# Nanobody variants against a four-helix bundle protein from Bacteroidota

The target is a four-helix bundle protein from Bacteroidota, and the sequence used here may represent one domain of it. The site considered consists of helical surface and an adjoining loop, with many charged side chains interspersed among nonpolar ones.

Target sequence: MINFENNPLLQKTVQFSLDIIEYCELLDEKRKFVISNQLLRSATSIGANAFEAQNPHSRKDFINKIKIAAKEVEETKYWLFLCKHATSYPFNDKLELQITEIGKIIYKILSTSLSKDNPNNI

The binder is a nanobody (VHH) of 118 residues with this starting sequence: ELQLVESGGGLVQAGGSLTVSCAASGRTISSLEMGWSRQAPGKERELVAVIRDIDRNLYADTVKGRFTISRDNAKNTLYLQMNSLKPEDTAMYYCAASKRRSSVFDYWGQGTQVTVSG

In silico complex, binder last:
Amino acid sequence: MINFENNPLLQKTVQFSLDIIEYCELLDEKRKFVISNQLLRSATSIGANAFEAQNPHSRKDFINKIKIAAKEVEETKYWLFLCKHATSYPFNDKLELQITEIGKIIYKILSTSLSKDNPNNI
Amino acid sequence: ELQLVESGGGLVQAGGSLTVSCAASGRTISSLEMGWSRQAPGKERELVAVIRDIDRNLYADTVKGRFTISRDNAKNTLYLQMNSLKPEDTAMYYCAASKRRSSVFDYWGQGTQVTVSG
Repeated sequence: MINFENNPLLQKTVQFSLDIIEYCELLDEKRKFVISNQLLRSATSIGANAFEAQNPHSRKDFINKIKIAAKEVEETKYWLFLCKHATSYPFNDKLELQITEIGKIIYKILSTSLSKDNPNNI
Repeated sequence: ELQLVESGGGLVQAGGSLTVSCAASGRTISSLEMGWSRQAPGKERELVAVIRDIDRNLYADTVKGRFTISRDNAKNTLYLQMNSLKPEDTAMYYCAASKRRSSVFDYWGQGTQVTVSG
């Protein structure tokens, strides 16, 4: 059972994923299928990996899930940048605020985890 | 049809505070995602704050800790409390609302000018 109480990363990634789903539905209405598909995959993968990290098999597994989430944050930022600047694309700057906040949380978790886990077994 | 009218802008000294308001008519705002954006001359519009009924408010890093978004459902009015104002906060401030959950802002006001001197 996944617990959202007092877990800002899970709360924010779920809300972001839901907002992205709705945004991608709008992109599909505007026939922007290729970018919509790419954005949907990368954006929802952030939350998926954060969810898996809540029940890790080991500390190494936790760090790996967070690393994957971080990679998906960067890819998602790229797709959102294209959506913001592409002609005829609707865009809500809220999505950029959300991904920026999520990214800060993820990178802080990763930095803290790698700092404490400096045993050369990463 | 939802209409949004901003008010409360003006001239304020750096370090001061100001509250801008957005009166909504034609529809209740209690379940809508709403926000404040600002635009300084020659710059792109910047979303500064978002409020919705189901999660925490969002703020741009440039205003976090200084600005507070809120709404009064009985008055059908959205607010932005701005504290510790800086000259960089000088801009036209726009109220916006979305019909749909978080997709785009569909409705915009005409804006209210905030000028920070100092």

Residues are numbered sequentially along each chain, without an antibody numbering scheme. All structures and effects come from computational assessment of the interface, and none from experiment. Each mutant is made from the current lead, the best design up to that point, and is compared with it. The starting design, which is the initial lead, cannot be placed on the target with confidence.

(1) S103R replaces a small serine in the binder's CDR3 with a long, positively charged arginine. Ser103 has no assignable contacts, because the starting pose is uncertain. The swap is predicted to weaken binding. The mutant is not reliably placed either, so no contact explains the loss.

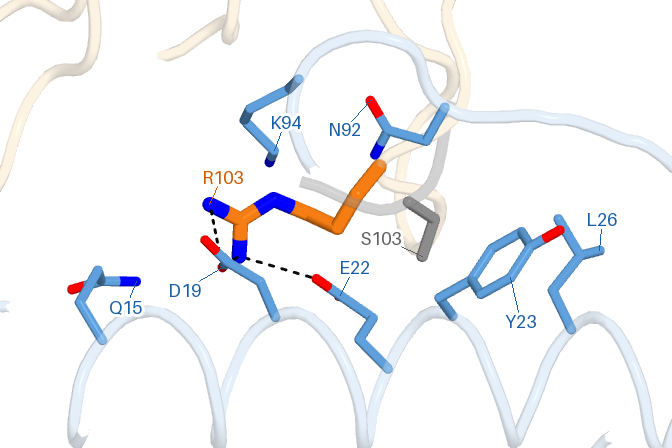
The S103R swap, with the old side chain in gray, the new one in orange and target residues including Asp19, Glu22, Tyr23, Asn92 and Lys94 in blue. These views use one predicted model apiece and draw its polar contacts as dashes; the discussion ignores those that don't recur across predictions.

(2) Y59R exchanges the aromatic Tyr59 of CDR2, which has no established target partner, for arginine. The modelled interface deteriorates, and the starting design is kept. With the pose still unresolved, loss of the ring cannot be separated from gain of a charge as the cause.

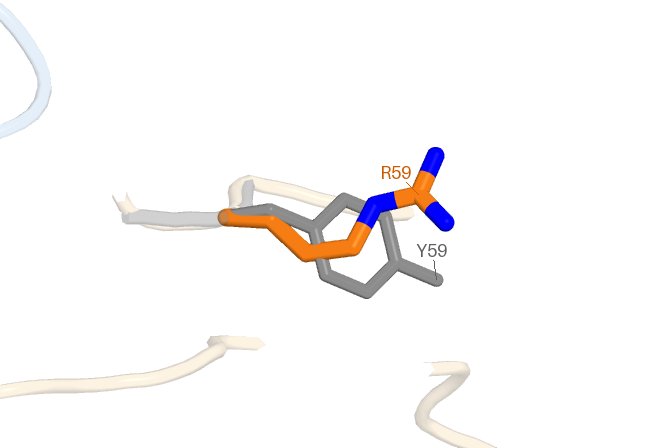
The Y59R swap, with no target residue near enough to be drawn.

(3) L58Q puts a polar amide in place of the nonpolar Leu58 in CDR2, whose contacts are unknown at this stage. This is expected to reduce affinity. Gln58 has no dependable contacts, and a preference for nonpolar character here is only a tentative inference.

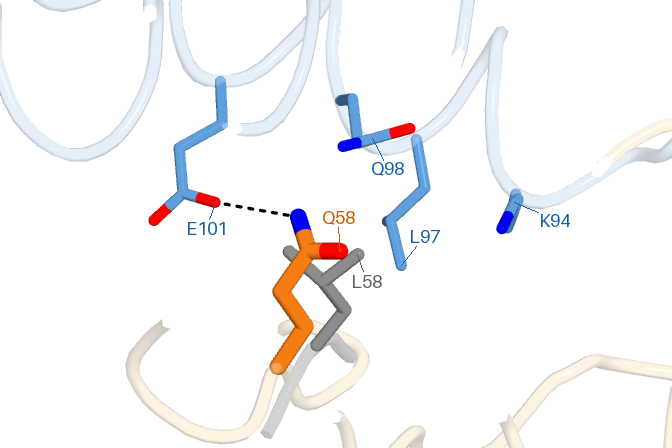
The L58Q swap beside target residues Lys94, Leu97, Gln98 and Glu101.

(4) R101Y trades the flexible, charged Arg101 of CDR3, as yet without a defined partner, for a neutral aromatic ring. The modelled interaction gets weaker. No settled binding mode emerges, and the structural reason stays open.

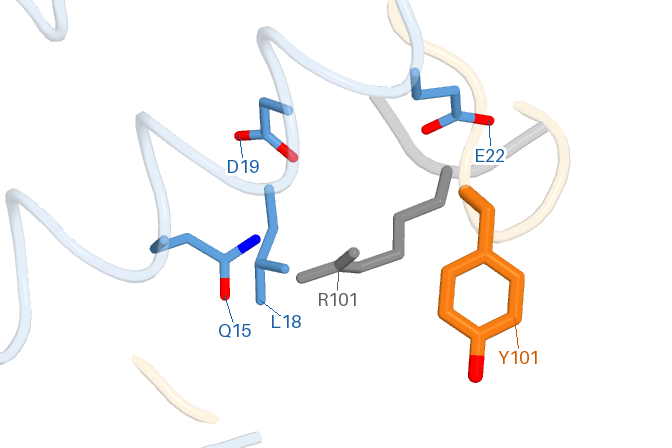
The R101Y swap with target residues Gln15, Leu18, Asp19 and Glu22.

(5) Y59I returns to the binder's Tyr59, still without known contacts, and substitutes a branched aliphatic side chain. The swap is predicted to be damaging, and the complex remains ill defined. Since arginine and isoleucine both fall short, the tyrosine may help support the nanobody's own structure, although nothing here demonstrates that.

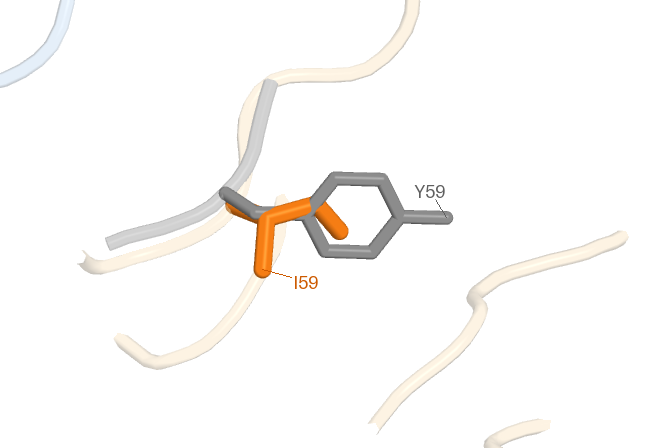
The Y59I swap, for which no target residue lies within drawing range.

(6) V104W enlarges Val104, a CDR3 residue whose place on the target is undetermined, to tryptophan. Predicted binding weakens. The indole might be too bulky for this position, but there is no trustworthy pose in which to check for crowding.

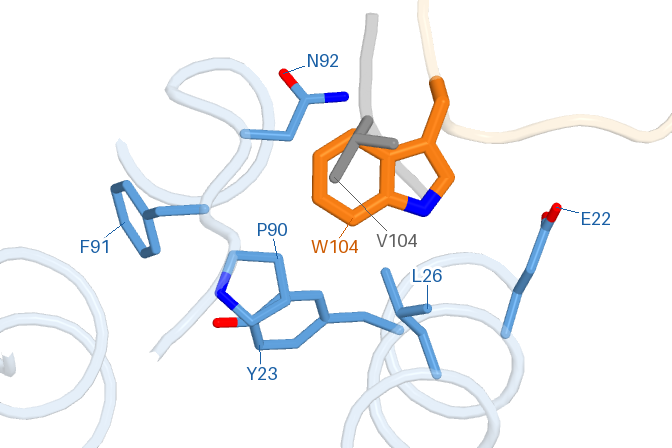
The V104W swap among target residues Glu22, Tyr23, Leu26, Pro90, Phe91 and Asn92.

(7) L58I keeps the size and nonpolar character of the binder's Leu58, whose partners remain unassigned, while moving the branch point closer to the backbone. The modelled interface deteriorates. The nanobody's orientation is still uncertain, so contacts cannot account for the cost of this conservative swap.

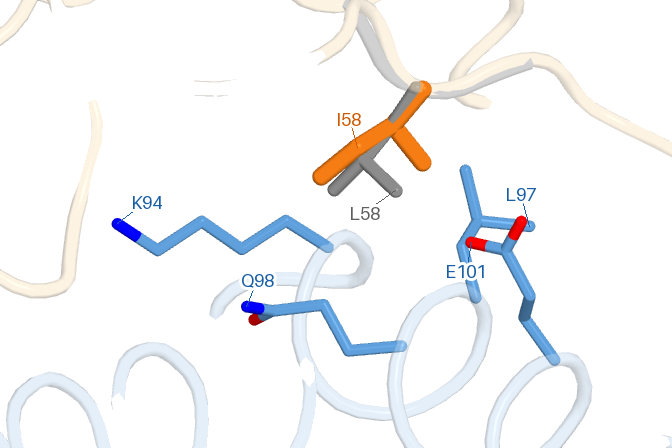
The L58I swap next to target residues Lys94, Leu97, Gln98 and Glu101.

(8) V104E introduces a carboxylate at Val104 of CDR3, again with no known contact to lose. Affinity is expected to fall, and Glu104 acquires no reliable partner. Taken with the tryptophan mutant, this suggests that a compact, uncharged side chain suits the position.

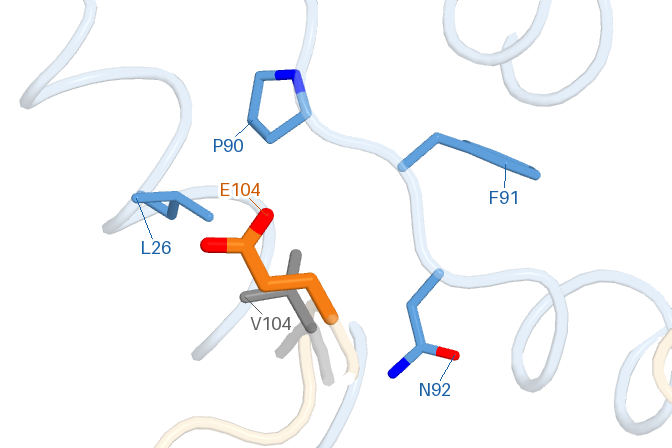
The V104E swap with target residues Leu26, Pro90, Phe91 and Asn92.

(9) E33Q+R101W neutralizes Glu33 in CDR1 and replaces Arg101 in CDR3 with tryptophan. Neither original residue has a defined contact in the current lead. Together the swaps are predicted to be damaging. The pose stays doubtful, and the loss cannot be attributed to either swap alone.

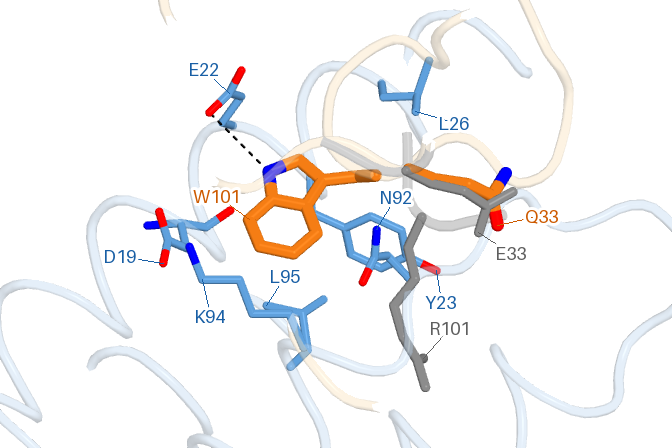
The E33Q+R101W swaps, with the old binder laid onto the new pose and target residues including Asp19, Glu22, Tyr23, Asn92 and Lys94.

(10) R101M removes the charge of the binder's Arg101, whose partners are still unknown, but retains a long, flexible chain. The modelled interaction becomes weaker. There is again no credible pose to interpret, although every mutant so far with a large neutral residue here has fallen behind the starting design.

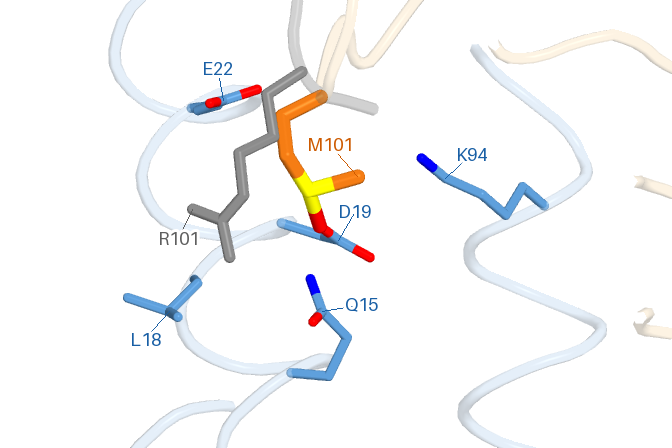
The R101M swap near target residues Gln15, Leu18, Asp19, Glu22 and Lys94.

(11) S103L places a nonpolar leucine at Ser103 of CDR3, which has no identified contact. It is predicted to weaken binding, and the binder's placement remains unclear. Arginine and leucine differ in chemistry but are both larger than serine, so size may be their shared liability.

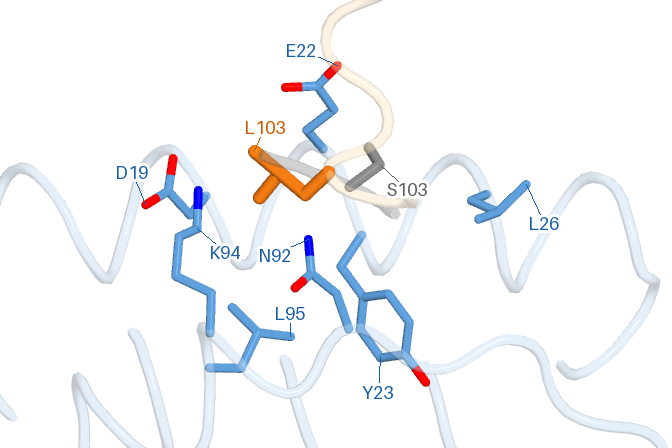
The S103L swap with target residues including Asp19, Tyr23, Leu26, Asn92 and Lys94.

(12) F105Y adds a hydroxyl to the ring of Phe105 in CDR3, which has no assignable partner in the starting design. The modelled interface improves greatly, and this mutant becomes the current lead. The nanobody now adopts a well-defined pose, with Tyr105 lying against Asn92 in the target loop. Tyrosine keeps the aromatic face while offering a polar edge, which plausibly suits the neighbourhood of an asparagine. No hydrogen bond from the hydroxyl to the target is identified, however, and this packing alone does not explain so large a gain.

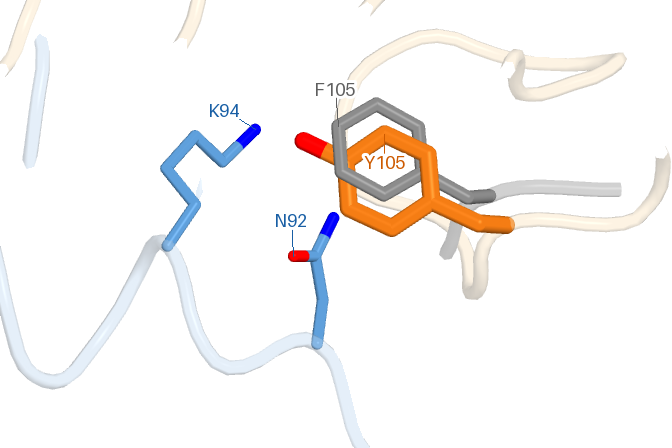
The F105Y swap beside target residues Asn92 and Lys94.

(13) R56Y+L58I alters CDR2 of the lead carrying Tyr105. The binder's Arg56 sits close to the like charge of target Lys12, while its Leu58 rests against target Lys94 and Gln98. The pair is predicted to be advantageous, and both swaps are carried forward. Tyr56 lies against target Gln11 and hydrogen-bonds to it, and Ile58 keeps the leucine's partners while adding target Leu97. Elsewhere, binder Ala60, Arg100 and Ser102 gain packing against target Leu97, Leu26 and Tyr23, respectively. Relief of charge repulsion and a closer nonpolar fit may both contribute, but neither swap is isolated in this background. L58I alone was unfavorable in the starting design, so isoleucine cannot be assumed to be better in itself.

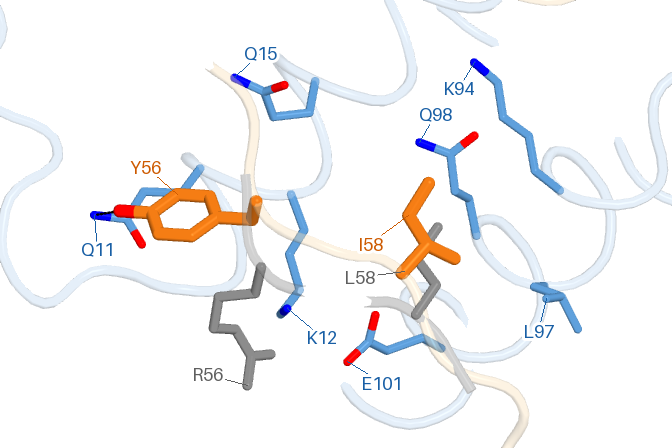
The R56Y+L58I swaps with target residues Gln11, Lys12, Gln15, Lys94, Leu97, Gln98 and Glu101.

(14) S102T adds a methyl group to Ser102 in CDR3. This serine hydrogen-bonds to target Lys94 and the backbone of target Asp19, and it sits against target Tyr23. The swap is expected to reduce affinity sharply. Thr102 makes none of those contacts and only grazes target Leu26, while binder Arg100 loses its packing against that leucine. Because threonine still has a hydroxyl, the likely problem is steric: the added branch may keep it from reaching the serine's partners.

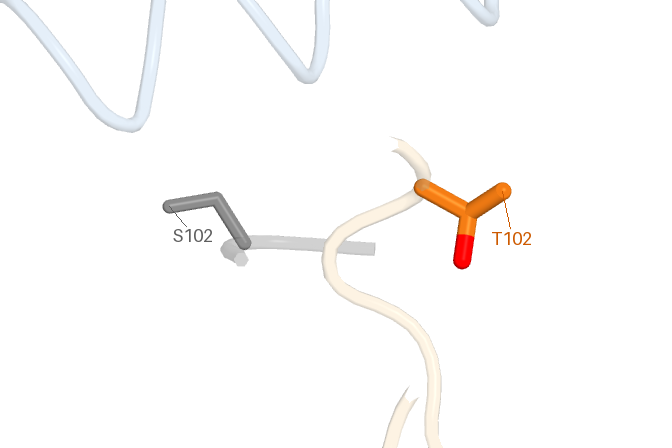
The S102T swap, with the old binder laid onto the new pose and no target residue close enough to be drawn.

(15) R100L substitutes leucine for Arg100 of CDR3, which lies along target Leu26 and forms a salt bridge with target Glu29. The modelled interaction gets weaker, and the current lead stands. Leu100 makes no consistent contact with the target. Binder Val104 gains packing against target Phe91, but binder Val50, Ala60 and Ser102 lose theirs against target Lys94, Leu97 and Tyr23, respectively. Arginine probably suits this spot because its aliphatic stem can cover a leucine while its charged tip reaches a glutamate, a combination that a shorter nonpolar chain cannot supply.

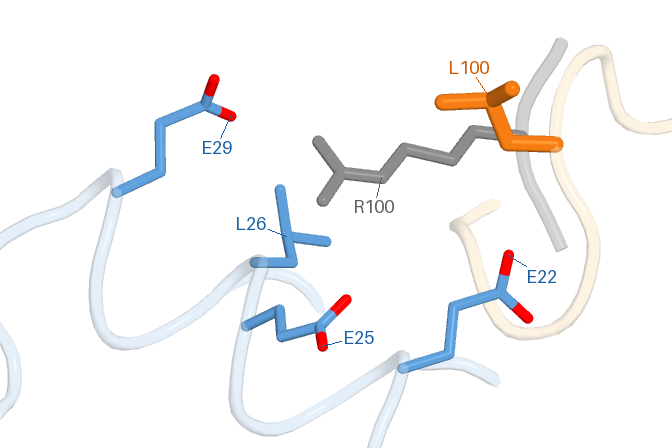
The R100L swap near target residues Glu22, Glu25, Leu26 and Glu29.

(16) I58Y puts an aromatic ring at Ile58 of CDR2, which nestles against target Lys94, Leu97 and Gln98. The swap is predicted to be severely damaging. The nanobody can no longer be positioned with confidence, so Tyr58 has no interpretable contacts. A reasonable inference is that the long, rigid ring does not fit a space that accommodates leucine or isoleucine once the pose is established.

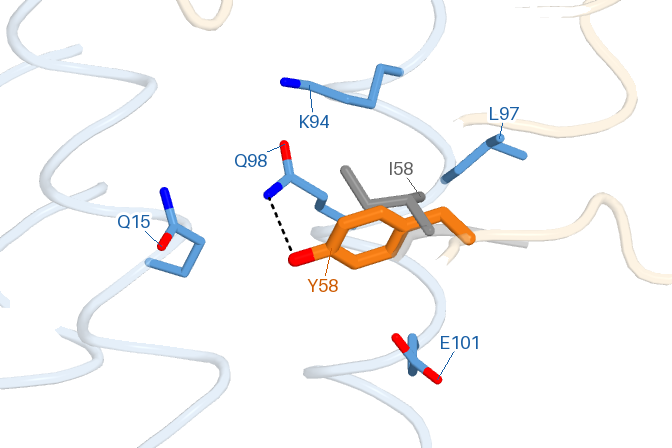
The I58Y swap with target residues Gln15, Lys94, Leu97, Gln98 and Glu101.

(17) R101S shortens Arg101 of CDR3 to serine. In the current lead, the arginine forms a salt bridge with target Asp19 but also approaches the positive charge of target Lys94. The swap is predicted to strengthen binding, and the mutant takes over as lead. Ser101 hydrogen-bonds to target Glu22, and further hydrogen bonds appear from binder Ser102 to the same glutamate and from binder Tyr56 to target Glu101. These gains, with less repulsion, appear to outweigh the lost salt bridge. Charge removal is unlikely to be the whole explanation, since tyrosine and methionine also remove it and were unfavorable, albeit in the starting design. A small hydrogen-bonding side chain may be what matters.

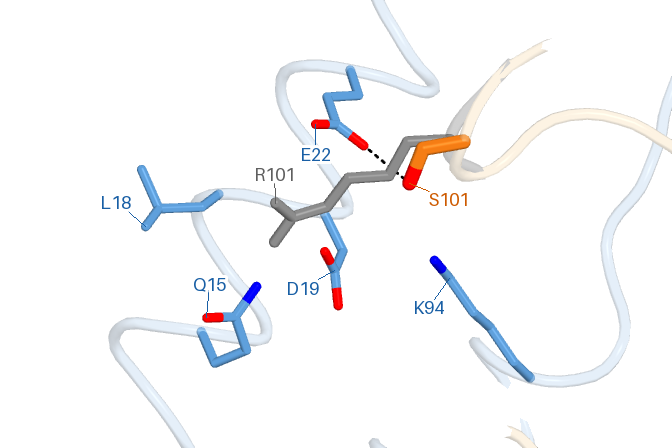
The R101S swap among target residues Gln15, Leu18, Asp19, Glu22 and Lys94.

(18) S102W installs tryptophan at the binder's Ser102, which now hydrogen-bonds to the target's Glu22, Lys94 and Asp19 backbone while touching its Tyr23. The modelled interface deteriorates markedly, and the swap is discarded. Trp102 leans on target Glu22 and Lys94 but preserves none of the hydrogen bonds. Binder Val50, Arg100 and Tyr105 also lose their packing against target Lys94, Leu26 and Asn92, respectively. As with threonine, the result suggests a tight polar niche, where added bulk disturbs contacts well beyond the altered residue.

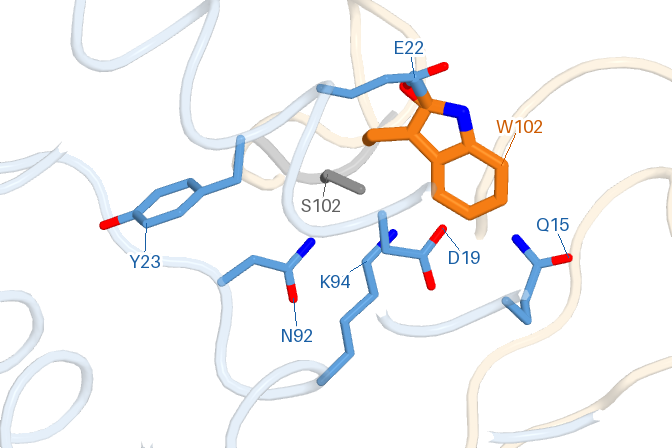
The S102W swap with target residues Gln15, Asp19, Glu22, Tyr23, Asn92 and Lys94.

The best design overall is mutant 17, which carries R56Y+L58I+R101S+F105Y. Its interface is modelled with confidence, and its predicted binding is far better than that of the starting design.

Final sequence: ELQLVESGGGLVQAGGSLTVSCAASGRTISSLEMGWSRQAPGKERELVAVIRDIDYNIYADTVKGRFTISRDNAKNTLYLQMNSLKPEDTAMYYCAASKRSSSVYDYWGQGTQVTVSG

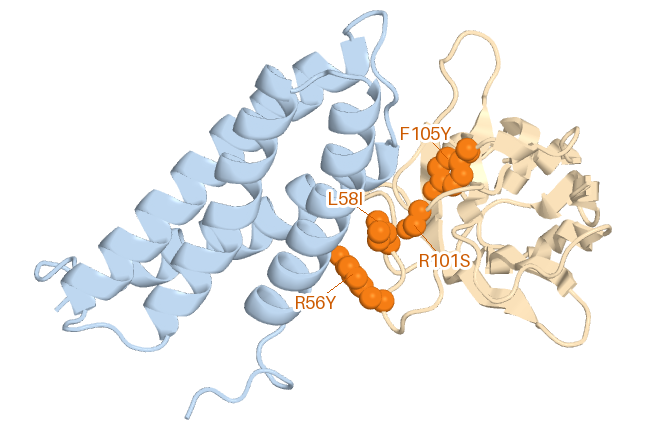
The whole final complex, with the target in pale blue, the binder in pale orange and the side chains changed by R56Y+L58I+R101S+F105Y as orange spheres.

The predictions favor a binder that surrounds target Lys94 with complementary chemistry. Binder Glu33 forms a salt bridge with this lysine and a hydrogen bond with target Asn92, while binder Leu47, Val50 and Ile58 pack against the lysine. The neighbouring target Leu97 is covered by the binder's aliphatic Leu47, Ile58 and Ala60. Further salt bridges join binder Arg52, Asp61 and Lys64 to target Asp19, Lys104 and Glu101, respectively, although no mutant tests them. At binder position 56, the favored design has a neutral tyrosine that rests against target Lys12 and Gln15 and hydrogen-bonds to target Glu101.

In the binder's CDR3, the models prefer arginine at 100 to span target Leu26 and Glu29, and serines at 101 and 102 to hydrogen-bond around target Glu22. The target loop is met by a small residue at 103, whose backbone bonds to Asn92, a compact valine at 104 against Pro90, and tyrosine at 105 against Asn92, the single swap with the largest predicted benefit. The predictions argue most strongly against enlarging binder Ser102, even by a methyl group, and against a ring as large as tyrosine at 58. They also disfavor a shorter nonpolar residue at 100 and, less certainly, large side chains at 101, 103 and 104, an acid at 104, replacement of binder Tyr59, and a positive charge beside target Lys12.